Student: The target is an (S)-ureidoglycine aminohydrolase cupin domain-containing protein, and the binder is an antibody Fv, with residues numbered sequentially along each chain.
Target sequence: MSGDGGGTDETGAAGATGAAGAVRLTPGEVTDAATRPLAHEPVPDDQVVAGAPTTAYGELDVSADGARELGVWEMTPGAMRDTESDEVFLVIAGRATVEFIDPALPAIELAPGSLVRLEAGMRTVWTVHETLRKLYVAP
Starting heavy-chain and light-chain sequences: VH: EVQLQQSGAELVRPGALVKLSCKASGFTYNSILIHWVKQRPEQGLEWIGWIFLLNGSTIYDPRFRGKASITADTSSNTAYLQLSSLTSEDAAVYYCATTPAVFALGMDYWGQGTTLTVSA VL: DIQMTQSPSSLFASLGGKVTITCKASQDVDDFLAWFQHKPGKGPRLLIHYASRLQPGIPSRFSGSGSGRDYSFSISNLEPEDIATYYCLQYYNPYTFGGGTKLEIK

In silico complex, binder last:
Amino acid sequence: MSGDGGGTDETGAAGATGAAGAVRLTPGEVTDAATRPLAHEPVPDDQVVAGAPTTAYGELDVSADGARELGVWEMTPGAMRDTESDEVFLVIAGRATVEFIDPALPAIELAPGSLVRLEAGMRTVWTVHETLRKLYVAP
Amino acid sequence: EVQLQQSGAELVRPGALVKLSCKASGFTYNSILIHWVKQRPEQGLEWIGWIFLLNGSTIYDPRFRGKASITADTSSNTAYLQLSSLTSEDAAVYYCATTPAVFALGMDYWGQGTTLTVSA
Amino acid sequence: DIQMTQSPSSLFASLGGKVTITCKASQDVDDFLAWFQHKPGKGPRLLIHYASRLQPGIPSRFSGSGSGRDYSFSISNLEPEDIATYYCLQYYNPYTFGGGTKLEIK
């Protein structure tokens, strides 16, 4: 789960969705990941690098053993520093630049269709140019 | 190429108000910070504040609250620094600065500077 | 509000020598610490960011180190072009310059 405000998403989300298997996609039904409404929270002040960005996420499917989560994450324009967790994500809307503080890697430019793997402990800065929504699988 | 073009030198009277400009160009996106920095030979560099050009949000160093007001015109990618109730302490060179990427540091492109002179 | 204490305020050094400048932050800045060179009649030039990372095109004789609250900047093999004032900048929250160090070469 990249780009969230540390414990804020977990606090709200964990309490609401903590039961294993409680959030599952229904077989055979279409889920609109691209446009479903998400509840945004401000990025914590000590993580804001520019603007007044907000983030949101929504779990779509949590495996029965709780080990794998599929969800959507969204960030509004601004810049935020963060520490990443293990995930793979596909950008479905928006544009952003991700800079890697540690380890030092070249910055990446994100657009719809971008597929990226993040490792736990990566320190990053996300600069969102147009509201970015990504589908993620964690880990 | 990233460029910051600042307005020309100003000569103003004590107690007056002045508005300096900084036009940004060469960026793909206007989701960038424009910083204002004051430079006096005996006092060095002082960070005044930044504006996020996309939406106009600002942060100031506490020492400049009440003195400085940073605004922007998003249609022209121009940031402004307004200084009020001018005194001799405000005479300085004022720089704007930015970067397309913010992690490393938001100040690797600088305008040419605007000299402000305050004289009776 | 994070305060930066930069030492010394001025230095004299010899060509080919080495100088070291220090900055101390009033609180941990998590390596969000930069070093700038400023010459008369020119805008500041970013040399080092994130405490120790050289900007592209900056010679390796410039170096930075430190962590937490305590940071150092060194120039080895001093050249005439290094005559300038040097500033640290914390950019953890939000931005604060050090007082500067004027370097003169004799």
């Amino acid at each position: 789960m990249s780009g969230d405000g540390g414990g804020t998403d977990e606090t709200g989300a964990a309490g609401a969705t903590g039961a294993a298997g409680a959030v599952r996609l229904t077989p055979g039904e279409v889920t609109d990941a691209a446009t479903r409404p998400l509840a945004h929270e401000p990025v914590p002040d000590d993580q804001v690098v520019a603007g007044a960005p907000t983030t949101a996420y929504g779990e779509l499917d949590v495996s029965a053993d709780g080990a794998r989560e599929l969800g959507v994450w969204e960030m509004t324009p601004g810049a935020m520093r963060d520490t990443e967790s293990d995930e793979v994500f596909l950008v479905i809307a928006g544009r952003a630049t991700v800079e890697f503080i540690d380890p030092a890697l070249p910055a990446i430019e994100l657009a719809p269709g971008s597929l990226v793997r993040l490792e736990a402990g990566m320190r990053t800065v996300w600069t969102v140019h147009e509201t970015l929504r990504k589908l993620y699988v964690a880990p | 190429e990233v460029q910051l073009q600042q307005s020309g030198a100003e000569l103003v009277r004590p107690g007056a108000l002045v508005k300096l400009s900084c036009k940004a160009s060469g960026f793909t996106y206007n989701s960038i910070l424009i910083h204002w920095v004051k430079q006096r030979p005996e006092q060095g560099l002082e960070w005044i504040g930044w504006i996020f050009l996309l939406n106009g949000s600002t942060i100031y160093d506490p020492r400049f609250r009440g003195k400085a007001s940073i605004t922007a015109d998003t249609s022209s990618n121009t940031a402004y620094l307004q200084l009020s109730s001018l005194t001799s302490e405000d005479a300085a060179v004022y720089y704007c600065a930015t970067t397309p990427a913010v992690f490393a540091l938001g100040m690797d492109y600088w305008g040419q500077g605007t000299t402000l002179t305050v004289s009776a | 509000d994070i305060q930066m204490t930069q030492s010394p305020s001025s230095l004299f050094a010899s060509l080919g020598g080495k100088v070291t400048i220090t900055c101390k932050a009033s609180q941990d800045v998590d390596d969000f610490l930069a070093w700038f060179q400023h010459k008369p009649g020119k805008g500041p030039r970013l040399l080092i960011h994130y405490a120790s990372r050289l900007q592209p095109g900056i010679p390796s004789r410039f170096s930075g180190s430190g962590s937490g609250r305590d940071y150092s900047f060194s120039i080895s093999n001093l050249e005439p072009e290094d005559i300038a004032t040097y500033y640290c900048l914390q950019y953890y929250n939000p931005y604060t310059f050090g007082g500067g160090t004027k370097l003169e070469i004799k």
Every structure and effect discussed here is a structural model's computed prediction: likely, perhaps, but never verified by measurement. The starting design is the first template. What does heavy-chain S31->G + light-chain D30->E + light-chain R53->Y do, in CDR-H1, CDR-L1 and CDR-L2?

Tutor: This mutant is predicted to bind much worse, so the template stays. S31 hydrogen-bonds to target H129, D30 forms a salt bridge with target R123, and R53 hydrogen-bonds to the backbone of target I101 and packs against A104. In the mutant, the model finds no placement it trusts for any of the three. Glycine has no side chain to replace serine's hydrogen bond, which may contribute, but the edits can't be separated.

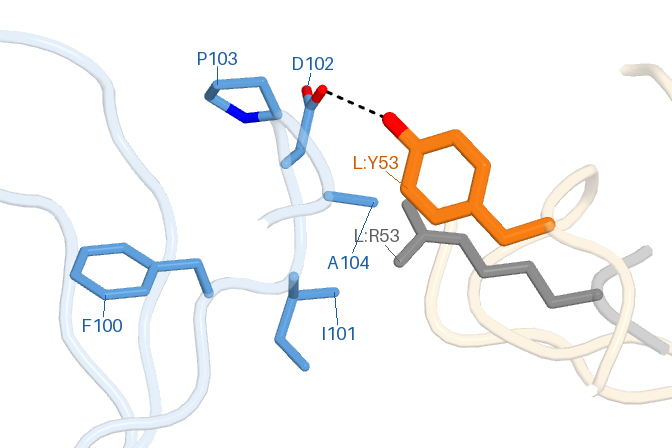
Light-chain R53->Y near target residues F100, I101 and A104, with the old side chain gray, the new one orange and the target blue. Here and below, any dashes link polar atoms that lie close in one sampled model; only those that persist from model to model count as bonds in the text.

Student: Next is heavy-chain V102->S + light-chain D30->E + light-chain Y91->F, in CDR-H3, CDR-L1 and CDR-L3.

Tutor: Predicted affinity increases, and all three edits enter the template. Residue 102 only grazes target E99 before and after, and F91 loses a slight touch on R81. E30 gives up the salt bridge with R123 for a backbone hydrogen bond, while neighboring light-chain D31 picks up a salt bridge to that arginine. Keeping acids beside a positive charge plausibly helps, though heavy-chain F103 loses its backbone hydrogen bond to E99.

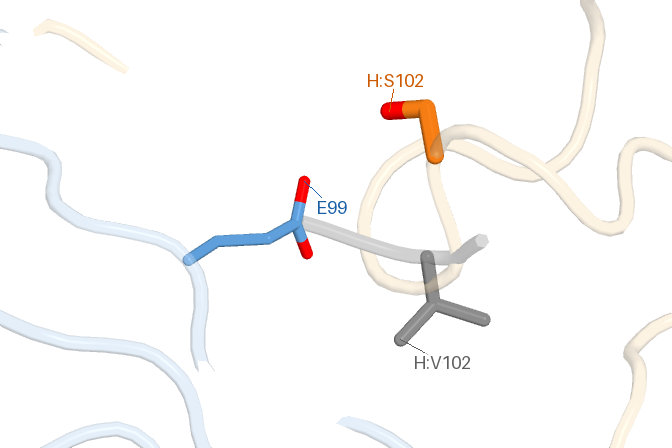
Heavy-chain V102->S beside target residue E99.

Student: How about heavy-chain F103->T + light-chain R53->L, in CDR-H3 and CDR-L2?

Tutor: It ranks worse, and the template is unchanged. F103 packs on target T127; T103 packs on E99 instead. R53 hydrogen-bonds to the backbone of F100 and I101 and packs on A104, whereas L53 merely grazes A104. Leucine can't form those hydrogen bonds, a likely part of the loss, but F103->T may share the blame.

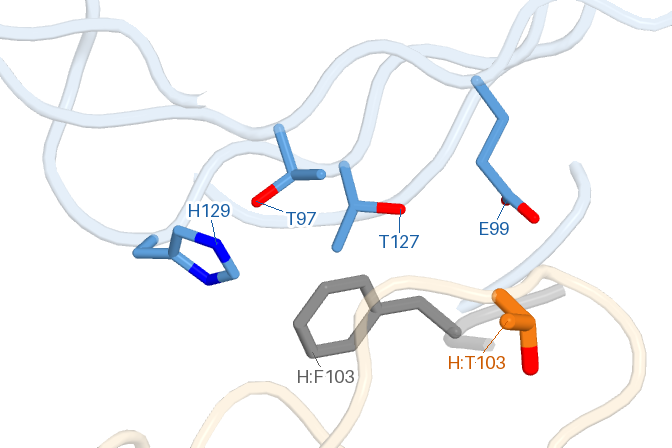
Heavy-chain F103->T near target residues T97, E99 and T127.

Student: Now heavy-chain L54->G + S102->V + M107->L. The first is in CDR-H2, the others in CDR-H3, and the second restores the starting valine.

Tutor: The mutant is predicted to bind more weakly and is dropped. L54 packs on target P77, and G54 touches nothing steadily. Residue 102 still only brushes E99, and residue 107 has no steady contact either way. Heavy-chain L105 gains packing on V49 and V125, yet that doesn't rescue the ranking. The lost nonpolar side chain at 54 is one plausible reason.

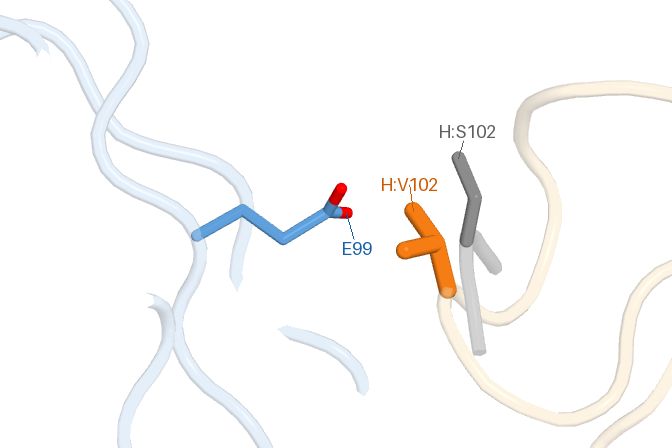
Heavy-chain S102->V beside target residue E99.

Student: Then heavy-chain N55->D + P100->G, in CDR-H2 and CDR-H3?

Tutor: These edits are predicted to strengthen binding, and both are carried forward. D55 lies lightly against target G51 and A52, where N55 touched only A52; residue 100 makes no steady contact in either form. Nearby, F103 gains packing on V49 and a backbone hydrogen bond to E99. Glycine's flexibility may let that loop resettle, but the light chain loses contacts, including D31's salt bridge with R123, so the explanation is incomplete.

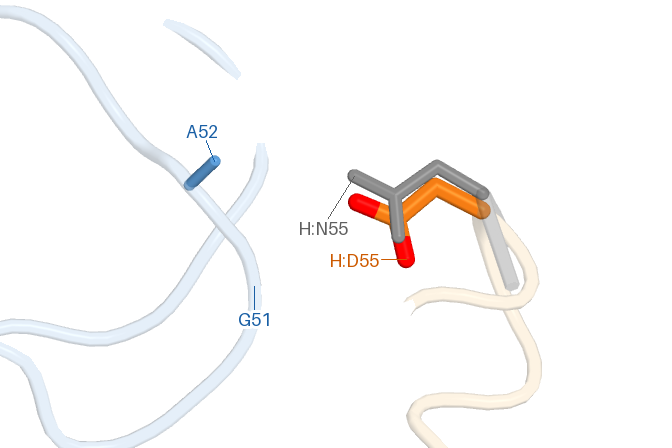
Heavy-chain N55->D near target residues G51 and A52.

Student: Staying in CDR-H3, what about heavy-chain T99->A + L105->V?

Tutor: The mutant ranks better, so both edits join the template. Residue 99 has no steady target contact before or after. L105 has none either, but V105 packs on target V49, a sensible pairing of two nonpolar side chains. S102 exchanges a hydrogen bond to E99 for a backbone one to T97, and F103 moves its packing from V49 and A50 to T97. The gain can't be assigned to one edit.

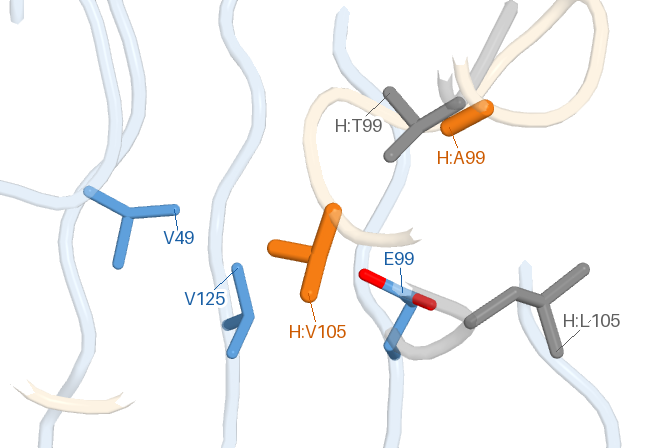
Heavy-chain T99->A and L105->V near target residues V49, E99 and V125.

Student: Try heavy-chain V105->Y + light-chain F32->Y + light-chain Y92->L, in CDR-H3, CDR-L1 and CDR-L3.

Tutor: Predicted affinity decreases, and the template holds. Y105 keeps V49 and adds V125 and a hydrogen bond to target R81. Y32 also gains a hydrogen bond to R81 but loses packing on V125. L92 keeps the backbone hydrogen bond to R81 without the packing. Losing an aromatic ring against that arginine may cost more than the new hydrogen bonds return.

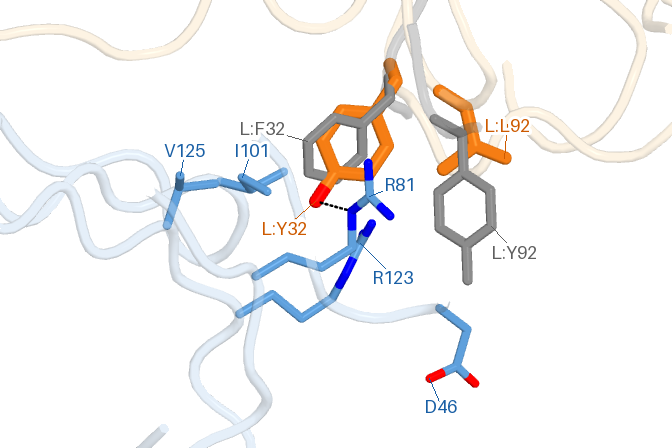
Light-chain F32->Y and Y92->L near target residues R81, I101 and V125.

Student: What happens with heavy-chain S102->R + light-chain D31->E, in CDR-H3 and CDR-L1?

Tutor: Predicted binding is essentially unchanged, and the template stays. S102 hydrogen-bonds to target E109; R102 makes a salt bridge with it and keeps the backbone hydrogen bond to T97, though not the packing there. E31 preserves D31's salt bridge with R123. Opposite charges meet at both sites, which fits the tolerance seen.

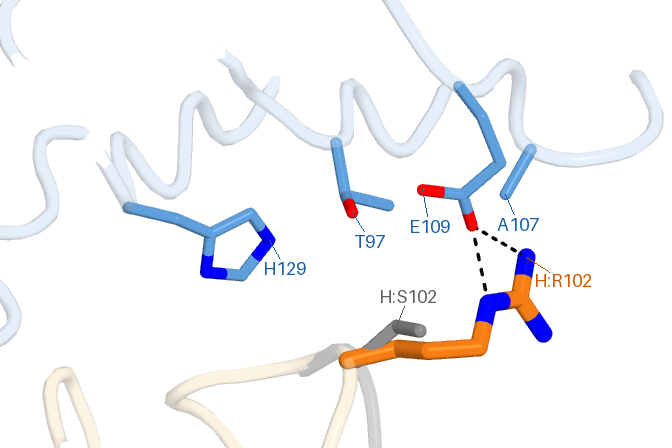
Heavy-chain S102->R near target residues T97 and E109.

Student: And heavy-chain Y29->H + F52->L, in CDR-H1 and CDR-H2?

Tutor: This one is predicted to bind far more weakly, so neither edit is kept. H29 still packs on target H129 but loses R95. F52 covers A50, G51, P77 and G78, while L52 only skims G51. D55 also loses its hydrogen bond to the backbone of A52. Leucine is nonpolar too, so the broad aromatic ring itself may matter at 52.

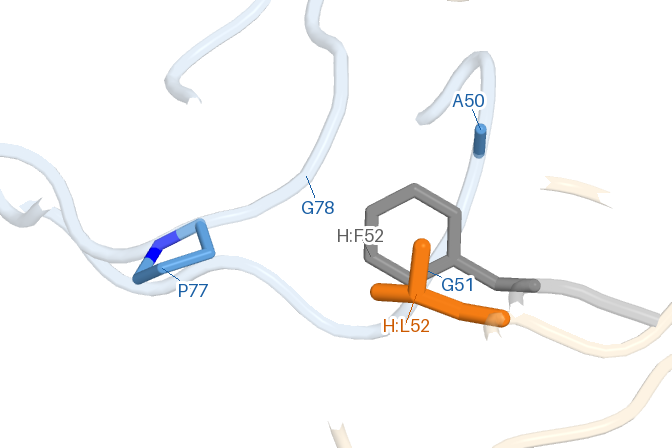
Heavy-chain F52->L near target residues A50, G51, P77 and G78.

Student: Consider heavy-chain L33->E + V105->T, in CDR-H1 and CDR-H3.

Tutor: It ranks worse and is set aside. E33 still packs on target A50, but T105 loses V49. S102 also loses its backbone hydrogen bond to T97, and F103 its packing on A107. A charged side chain at 33 and a more polar one at 105 probably suit these nonpolar neighbors less well.

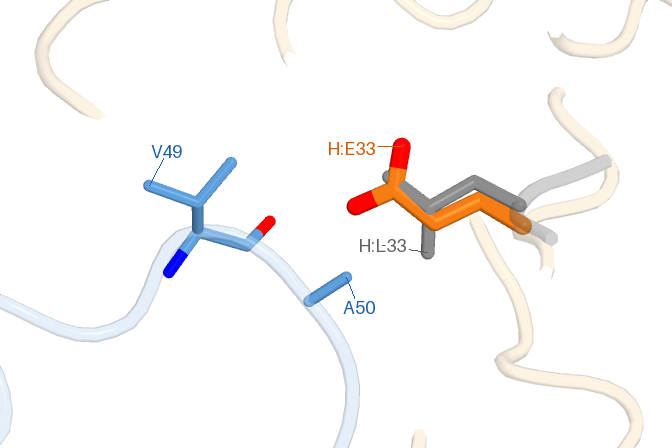
Heavy-chain L33->E near target residues V49 and A50.

Student: Light-chain F32->R + Y50->L, in CDR-L1 and CDR-L2?

Tutor: The edits are predicted to weaken binding greatly, and the template remains. F32 packs on target R81, I101 and V125; Y50 hydrogen-bonds to E99 and packs on E99 and I101. With both replaced, the model gives no trustworthy placement. Arginine at 32 would bring positive charge toward R81, a possible source of repulsion, while leucine can't make tyrosine's side-chain hydrogen bond.

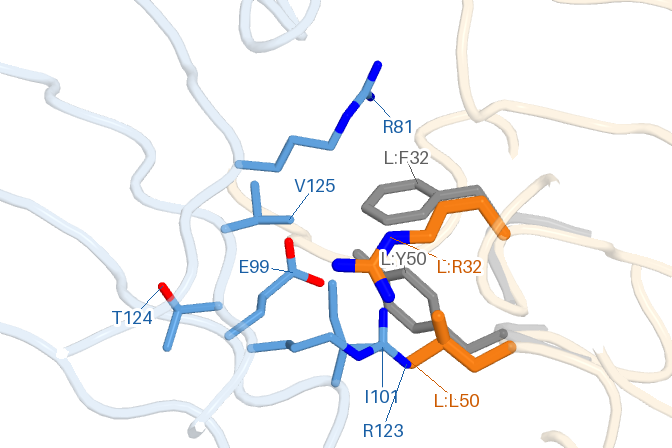
Light-chain F32->R and Y50->L near target residues R81, E99, I101 and V125.

Student: Next, heavy-chain S31->N + heavy-chain L54->Y + light-chain E30->D, in CDR-H1, CDR-H2 and CDR-L1.

Tutor: The mutant is predicted to bind worse and isn't adopted. The contacts don't show why. N31 keeps the hydrogen bond to target H129 and adds one to the backbone of V128, Y54 still packs on P77, and D30 keeps the backbone hydrogen bond to R123. Extra contacts, evidently, don't guarantee a better ranking.

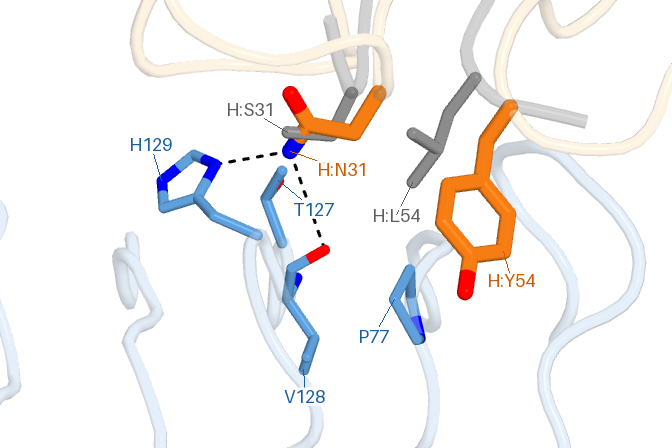
Heavy-chain S31->N and L54->Y near target residues P77, V128 and H129.

Student: Does heavy-chain Y29->F + F52->E, in CDR-H1 and CDR-H2, change much?

Tutor: Yes, predicted affinity decreases sharply, and the template stands. F29 keeps target H129 but loses R95. E52 has no steady contact, and the hydrogen bonds of S31 and D55 and L54's packing vanish as well. Light-chain E30 gains a salt bridge with R123, but that isn't enough. Negative charge is probably a poor substitute for an aromatic ring beside A50 and P77.

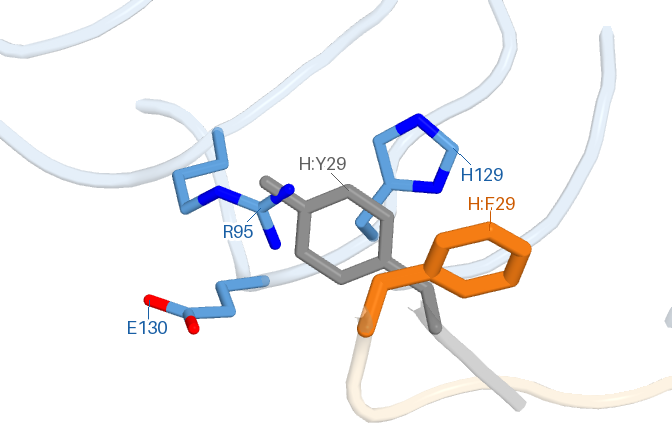
Heavy-chain Y29->F near target residues R95 and H129.

Student: In CDR-L1, what about light-chain D31->P + F32->L?

Tutor: It is predicted to bind more weakly, so the template is kept. P31 packs on target I101 but can't maintain D31's salt bridge with R123. L32 retains only I101, losing R81 and V125. The missing charge and the smaller, nonaromatic side chain are both reasonable suspects.

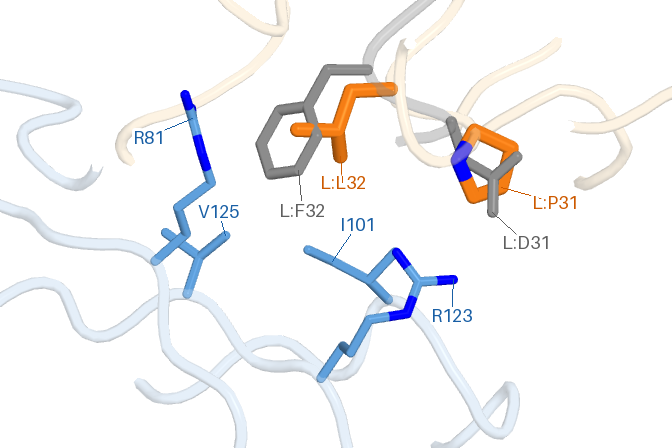
Light-chain D31->P and F32->L near target residues R81, I101, R123 and V125.

Student: Heavy-chain F52->V + S102->T, in CDR-H2 and CDR-H3?

Tutor: Binding is predicted to be much weaker, and both edits are discarded. V52 barely reaches target G51. T102 packs on T97 but loses the backbone hydrogen bond there and the hydrogen bond to E109. S31, L54 and D55 lose contacts too. Valine's small size probably leaves much of F52's surface uncovered, though S102->T may add to the damage.

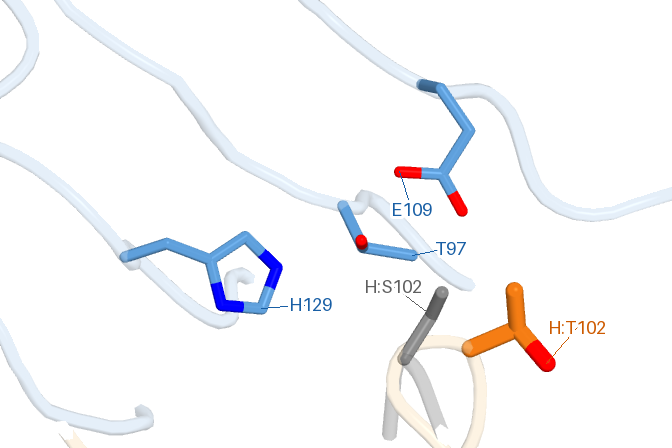
Heavy-chain S102->T near target residues T97 and E109.

Student: And heavy-chain W50->F + S57->G, both in CDR-H2?

Tutor: The mutant ranks about level with the template, which is retained. F50 loses packing on target A50 and just touches V49; G57 loses G51. F52's contact with P77 and D55's hydrogen bond also disappear. Why these losses cost so little isn't clear from the contacts.

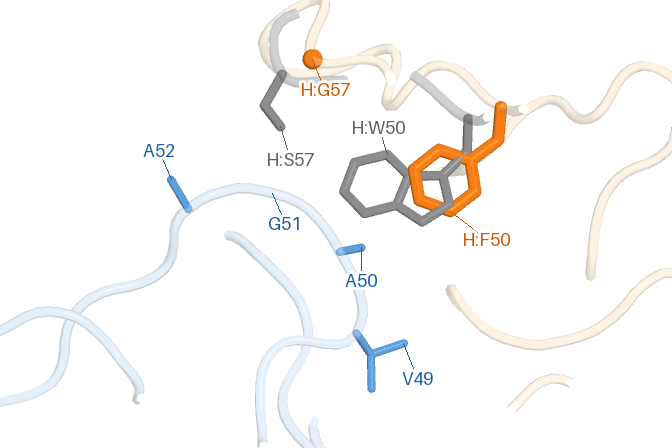
Heavy-chain W50->F and S57->G near target residues V49, A50, G51 and A52.

Student: Which design is the overall best, then?

Tutor: The template formed by heavy-chain T99->A + L105->V. Against the start it carries heavy-chain N55->D, T99->A, P100->G, V102->S and L105->V, plus light-chain D30->E and Y91->F. It is predicted to bind far better than the start, with a confidently modelled interface.
Final heavy-chain and light-chain sequences: VH: EVQLQQSGAELVRPGALVKLSCKASGFTYNSILIHWVKQRPEQGLEWIGWIFLLDGSTIYDPRFRGKASITADTSSNTAYLQLSSLTSEDAAVYYCATAGASFAVGMDYWGQGTTLTVSA VL: DIQMTQSPSSLFASLGGKVTITCKASQDVEDFLAWFQHKPGKGPRLLIHYASRLQPGIPSRFSGSGSGRDYSFSISNLEPEDIATYYCLQFYNPYTFGGGTKLEIK

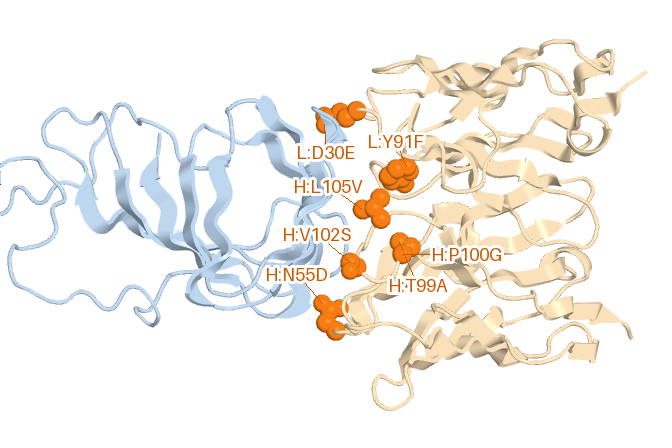
The whole final complex, with the target pale blue, the binder pale orange and the side chains changed from the start shown as orange spheres.

Student: What does this target want from a binder?

Tutor: The predictions most consistently favor phenylalanine at heavy-chain 52, covering target A50, G51, P77 and G78. Leucine, valine and glutamate there all accompany large losses, though always alongside another edit. Tyrosine at heavy-chain 29, reaching R95 and H129, also looks worth keeping, but it was only changed together with F52.

Around that patch, they favor nonpolar side chains at heavy-chain 33 and 54, and valine at 105 against V49. Serine at heavy-chain 102 suits T97 and E109; arginine appears tolerated, while threonine's effect is tangled with the loss of F52.

On the light chain, they favor an acid at 31 facing R123, phenylalanine at 32, tyrosine at 50 and 92, and arginine at 53 for the backbone of F100 and I101. What to avoid is trimming the aromatic residues, placing charge at heavy-chain 33 or 52, or adding positive charge at light-chain 32. Since every mutant combined edits, these are leanings, not isolated effects.